# Reshaping a minibinder for a Pseudomonadota transmembrane protein

The target is a transmembrane protein from Pseudomonadota, or possibly one domain of it. The site is mostly helical, with some adjoining loops, and mixes hydrophobic and charged side chains.

Target sequence: MTMAAILIQDRAGSSGLENVPHEAAEVIDFWWLVGPTAWFAKDTEFDRVFRDRFLPLHEAAARGDCDGWAATPYGALALLVLLDQFPRNAFRGTPRMYATDERARRLAAGAIDAEFLHEVHPTWRVFFTLPFAHSESLADQDRSVALAGETGGPSLERAEHHRDIIRRFGRFPHRNPILGRAMRPEEQCFLDEGGFAG

Starting sequence of the 84-residue minibinder: DDDDDDDDDIIAKFAIVLKSNFKYILNKIKKYQKKENLSDDEIIEELFEFFKPAFFRVLKIPETEKSKKRFRKLLRKLYKEFIK

In silico complex, binder last:
């Protein structure tokens, strides 16, 4: 087994990228090139590169022009990266970073109902569950925890942590300034004590 | 030439993207290297073949002998920086 063959096992399932539009394959290749250690990091230079490369495609996805991609497991993955992940990098600190969250959640629900979670490499599964973890609905948080249990480890711990915040406050306190929402005293206390700030 | 300058700028931007993943991937390769006793040049060529399709598709630059040579040069530079 060559070194390249070992590394390809971490990238994608054998049938995934052959069955998606060219632009979807570009998104997945980019996200694969970024890699797990950087997927959730805050890096201004990376944010700029990601935005410059994919802003037009994100806007097309946000308009619904790419909805047909959701018909395949890896097409759905590309949409979720564009609608759930890209805004968090490209629009960090603005309300636009959350603007397509509900749409990403609906696409994730459809992909899970179609049983796509089992048809992608395990490394990608977290991106199907994150849209639920990003919801301020307790029902969605319960679903997030249930789905993260299938991947386990740090994903499950993070999902449980997100749900605990929604159980406690009904929303993510760190989003209040961004969304123009009045901060409650207990939410400010939570943040002042080092609570989750995004 | 103008094409060379454009490729250099695009490749420099790609280095920002690849840097974090390069460390992750190289850690996986180190386990394999210890078992197989691979040379630095063999490792760089495997990295080149591994990243080549995504590199050219993501950057949207022509795959030519010149651009492949520049990509190998980038990988060699990153490899040397990481193994220090």
């Amino acid at each position: 087994m060559t070194m390249a063959a070992i590394l390809i096992q971490d990238r994608a399932g054998s049938s995934g990228l052959e069955n998606v539009p060219h632009e979807a394959a570009e998104v997945i290749d980019f996200w694969w090139l970024v890699g797990p250690t950087a997927w959730f990091a805050k890096d201004t230079e990376f944010d700029r590169v990601f935005r410059d490369r994919f802003l037009p495609l994100h806007e097309a996805a946000a308009r619904g022009d790419c909805d047909g991609w959701a018909a395949t497991p890896y097409g759905a993955l590309a949409l979720l990266v564009l609608l759930d992940q890209f805004p968090r990098n490209a629009f960090r600190g603005t309300p636009r970073m959350y603007a397509t969250d509900e749409r990403a959640r609906r696409l994730a629900a459809g992909a899970i109902d179609a049983e796509f979670l089992h048809e992608v490499h395990p490394t990608w599964r977290v991106f199907f569950t994150l849209p639920f973890a990003h919801s301020e609905s307790l029902a969605d948080q319960d679903r997030s925890v249930a789905l993260a249990g299938e991947t386990g480890g740090p994903s499950l711990e993070r999902a449980e942590h997100h749900r605990d915040i929604i159980r406690r406050f009904g929303r993510f306190p760190h989003r209040n300034p961004i969304l123009g929402r009045a901060m409650r005293p207990e939410e400010q206390c939570f943040l002042d004590e080092g609570g989750f700030a995004g | 030439d103008d094409d060379d300058d454009d490729d250099d700028d695009i490749i420099a931007k790609f280095a920002i993207v690849l840097k974090s993943n390069f460390k992750y991937i190289l850690n996986k390769i180190k386990k394999y290297q210890k078992k197989e006793n691979l040379s630095d040049d063999e490792i760089i060529e495997e990295l080149f073949e591994f990243f080549k399709p995504a590199f050219f598709r993501v950057l949207k630059i022509p795959e030519t002998e010149k651009s492949k040579k520049r990509f190998r040069k980038l990988l060699r530079k990153l490899y040397k920086e990481f193994i220090k």

All structures and outcomes here are computed predictions, plausible but untested by experiment. Each round makes one substitution in the binder and compares it with the reference, the best design so far.

## Round 1: Isoleucine in place of Glu46

Q: Glu46, in the binder's second helix, rests against target Met3. How does isoleucine fare there?

A: It ranks far better and becomes the reference. Ile46 still meets Met3, and a hydrocarbon probably suits that nonpolar neighbour better than a carboxylate does.

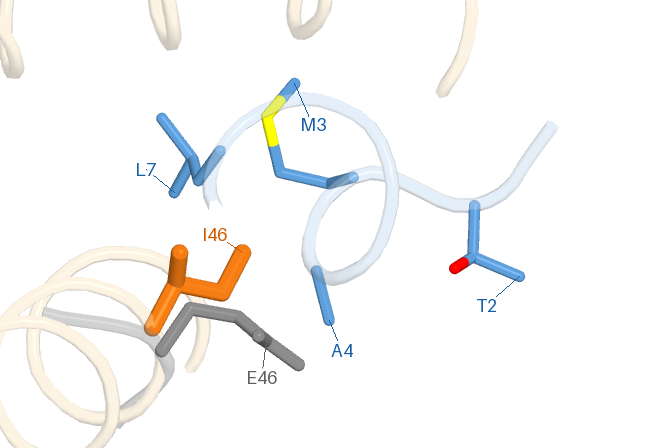
Isoleucine in place of Glu46 near target Met3 and Leu7, with the old side chain gray, the new one orange and target residues blue. Each close-up shows one of several predicted models, with close polar atoms joined by dashes; the text counts only contacts that most of the models share.

## Round 2: Leucine in place of Val58

Q: Val58, in the second helix, touches target Asp29, Phe30 and Leu33, and its backbone hydrogen-bonds to target Arg53. What does leucine do?

A: The design is predicted to bind worse, so valine stays. Leu58 keeps Phe30 and reaches target Glu26 but loses the other contacts, suggesting that a longer side chain fits poorly.

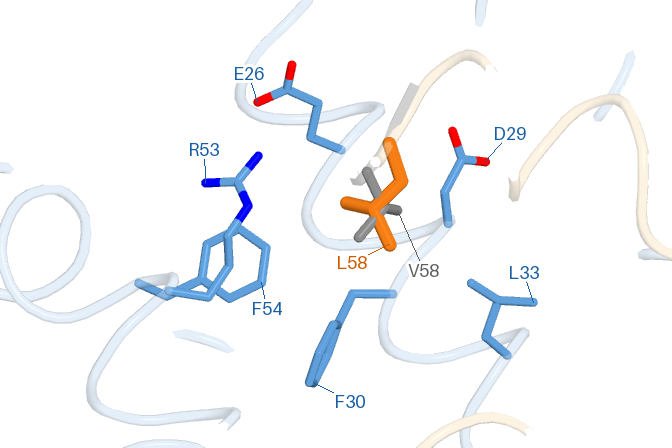
Leucine in place of Val58, with target Glu26, Phe30 and Leu33.

## Round 3: Glutamine in place of Phe14

Q: In the reference, first-helix Phe14 lies against target Phe30, Val49 and Arg53. What happens with glutamine?

A: It ranks far worse and is dropped. Gln14 makes no lasting contact with the target, probably because a flexible, polar amide cannot replace the ring's broad packing surface.

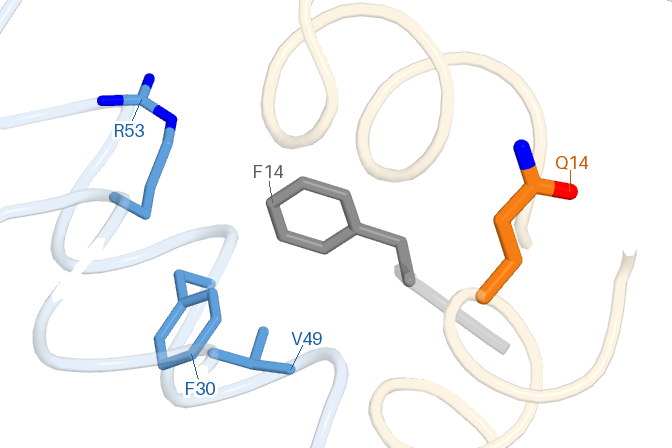
Glutamine in place of Phe14, with target Phe30, Val49 and Arg53.

## Round 4: Methionine in place of Ile29

Q: Ile29, in the first helix, starts out against target Met3 and Leu7. How does methionine compare?

A: It is predicted to bind better and is carried forward. Met29 only grazes target Ala4, while contacts elsewhere on the helix are both gained and lost, leaving the cause unclear.

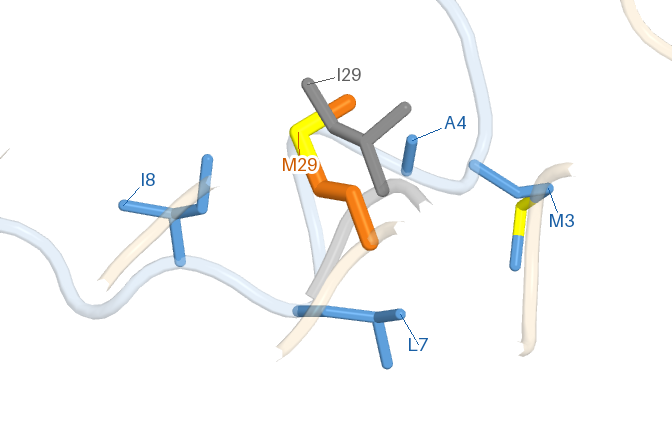
Methionine in place of Ile29, with target Met3, Ala4 and Leu7.

## Round 5: Lysine in place of Ala54

Q: Ala54, in the second helix, sits against target Asp29, Trp32 and Leu33. What follows from putting lysine there?

A: The design ranks far worse, and alanine stays. Lys54 keeps those neighbours and adds a salt bridge to Asp29, but binder Lys60 loses its bridge to target Glu26. The added bulk may cost more than the new charge pair returns.

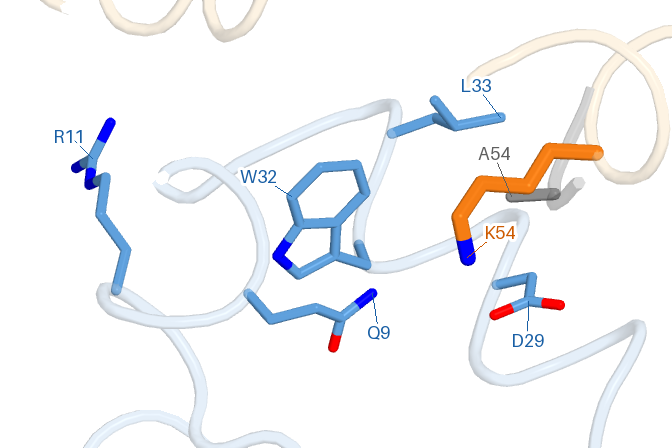
Lysine in place of Ala54, with target Asp29, Trp32 and Leu33.

## Round 6: Tryptophan in place of Asn21

Q: First-helix Asn21 hydrogen-bonds to the backbone of target Trp32 and touches target Leu33, Val34 and Gly35. How does tryptophan do?

A: It is predicted to bind far more weakly and is discarded. The binder can no longer be placed reliably. The large ring probably lacks room where the small amide approaches the target's backbone.

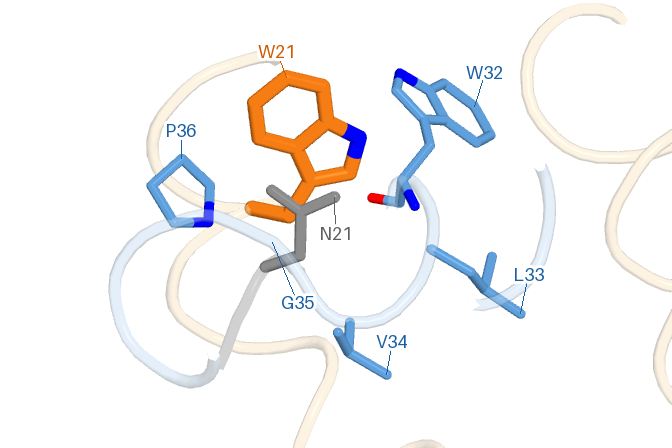
Tryptophan in place of Asn21, with target Trp32 through Pro36.

## Round 7: Leucine in place of Ser20

Q: Ser20, in the first helix, only brushes target Val34, Thr37 and Ala38. What is the effect of leucine?

A: It ranks far worse, so serine remains. Leu20 packs against target Ala38 and Phe46, yet binder Asn21 loses its hydrogen bond to target Trp32. The larger side chain may nudge the helix out of position.

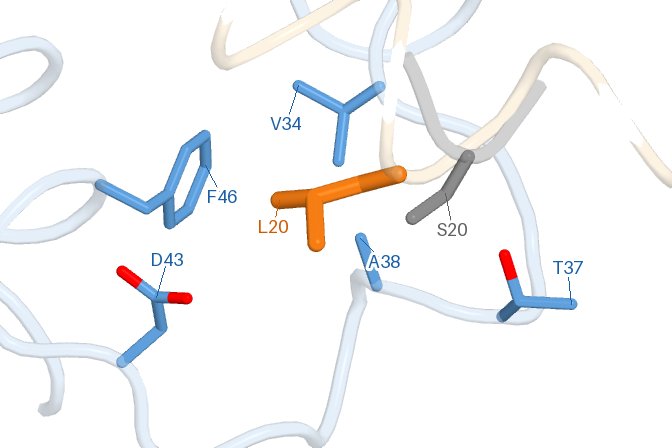
Leucine in place of Ser20, with target Thr37, Ala38 and Phe46.

## Round 8: Serine in place of Lys60

Q: Lys60, in a binder loop, forms a salt bridge with target Glu26 and touches the likewise positive target Arg53. What does serine change?

A: The design is predicted to bind more weakly, and lysine is kept. Ser60 hydrogen-bonds to Glu26, which apparently falls short of the salt bridge and packing, even with the repulsion gone.

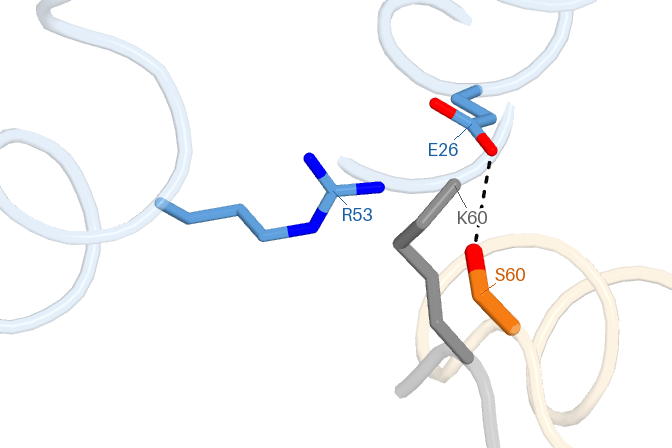
Serine in place of Lys60, with target Glu26 and Arg53.

## Round 9: Glutamine in place of Ala54

Q: Binder Ala54 still contacts target Asp29, Trp32 and Leu33. How does uncharged glutamine fare?

A: It ranks far worse and is set aside. No dependable bound arrangement emerges. Taken with lysine, this points to size more than charge as the likely problem.

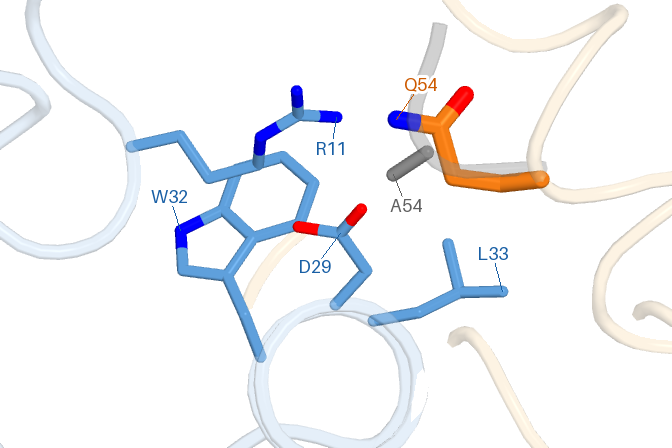
Glutamine in place of Ala54, with target Asp29, Trp32 and Leu33.

## Round 10: Phenylalanine in place of Tyr24

Q: Tyr24, in the first helix, leans on target Thr37. What happens with phenylalanine, which lacks the hydroxyl?

A: The two rank about the same, and the reference keeps tyrosine. Phe24 also meets Thr37, so the hydroxyl seems to add little.

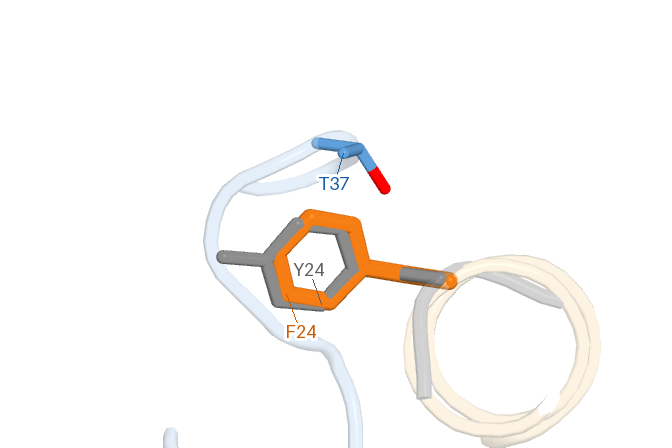
Phenylalanine in place of Tyr24, with target Thr37.

## Round 11: Histidine in place of Val58

Q: Binder Val58 retains its packing with target Asp29, Phe30 and Leu33 and its backbone bond to target Arg53. How does histidine compare?

A: Predicted binding is far worse, and valine stays. The binder's placement becomes uncertain. Like leucine, histidine may be too large, and its polarity could add to the mismatch.

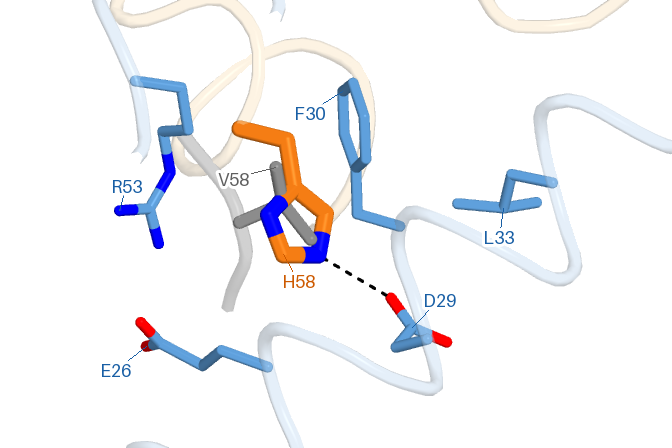
Histidine in place of Val58, with target Asp29, Phe30 and Leu33.

## Round 12: Proline in place of Ile25

Q: First-helix Ile25 has no consistent target contact in the reference. What does proline do there?

A: It ranks worse and is not kept. Pro25 just skims target Leu7, and nearby contacts shift. Lacking a backbone amide hydrogen, proline probably disturbs the helix.

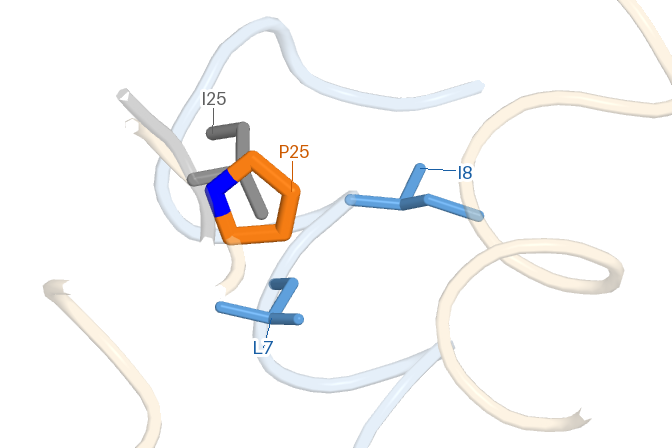
Proline in place of Ile25, with target Leu7 and Ile8.

## Round 13: Tyrosine in place of Phe14

Q: Binder Phe14 meets target Phe30, Val49 and Arg53. What comes of tyrosine?

A: This design is predicted to bind more tightly and becomes the reference. Tyr14 leaves Phe30 but holds Val49 and Arg53, while binder Lys13 gains contact with Val49 and a salt bridge to target Asp52. The benefit may come partly through that neighbour.

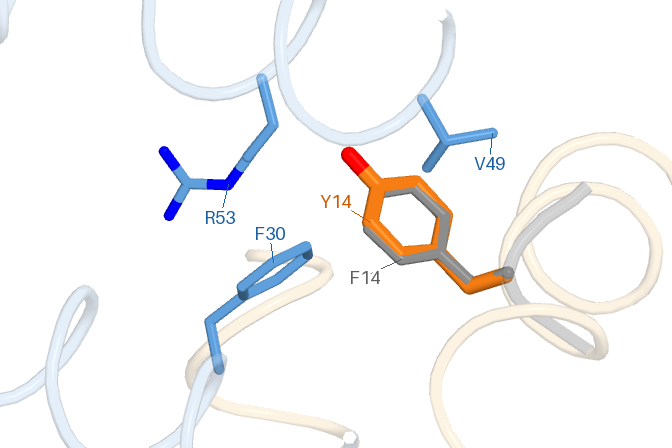
Tyrosine in place of Phe14, with target Phe30, Val49 and Arg53.

## Round 14: Glutamate in place of Pro53

Q: Pro53, in the second helix, lightly touches target Arg11. How does glutamate fare?

A: It ranks worse, so proline remains. Glu53 forms a salt bridge with Arg11 and other contacts appear, so the contacts do not explain the decline.

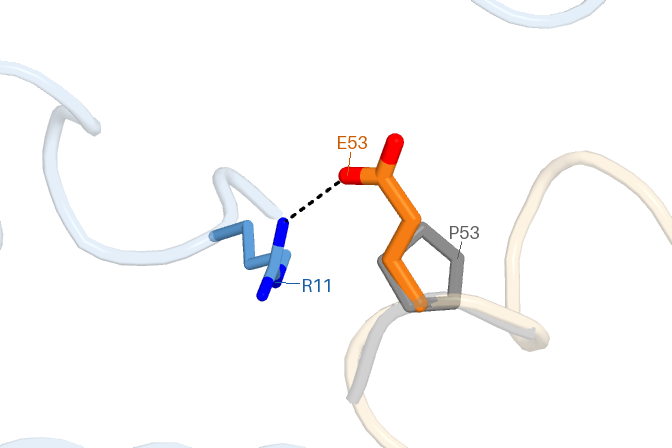
Glutamate in place of Pro53, with target Arg11.

## Round 15: Methionine in place of Lys13

Q: First-helix Lys13 now rests on target Val49 and pairs with target Asp52. What happens with methionine?

A: The design is predicted to bind far worse, and lysine stays. Met13 keeps Val49 but cannot form the salt bridge, and binder Tyr14 loses target Arg53. The charge pair likely helps anchor this end of the helix.

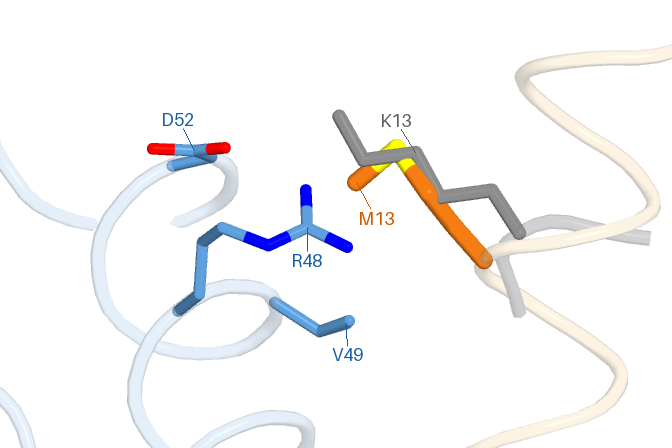
Methionine in place of Lys13, with target Val49 and Asp52.

## The final design: Tyr14, Met29 and Ile46

The best design, from round 13, carries tyrosine in place of Phe14, methionine in place of Ile29 and isoleucine in place of Glu46. It ranks far better than the start, and its interface is predicted with confidence.

Final sequence: DDDDDDDDDIIAKYAIVLKSNFKYILNKMKKYQKKENLSDDEIIEILFEFFKPAFFRVLKIPETEKSKKRFRKLLRKLYKEFIK

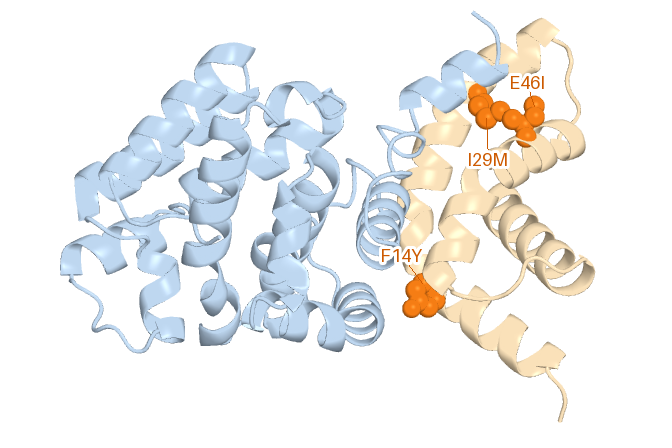
The final complex, with the target pale blue, the binder pale orange and the substituted side chains as orange spheres.

## What this target wants from a binder

The predictions favor nonpolar side chains around target Met3, where binder Ile46 and Met29 finally sit, and an aromatic ring at binder position 14, preferably tyrosine, against target Val49 and Arg53. Along the target stretch from Asp29 to Ala38, they favor compact binder residues: Ala54 and Val58 for close packing, Asn21 for its hydrogen bond to the target backbone, and Ser20 beside it. Lysines at binder positions 13 and 60 suit target Asp52 and Glu26, respectively, while position 24 accepts tyrosine or phenylalanine.

The predictions argue against extra bulk at binder positions 20, 21, 54 and 58, against removing either lysine or the ring at 14, and against proline at 25. A new salt bridge is not enough in itself, since designs that add one at 53 or 54 rank worse.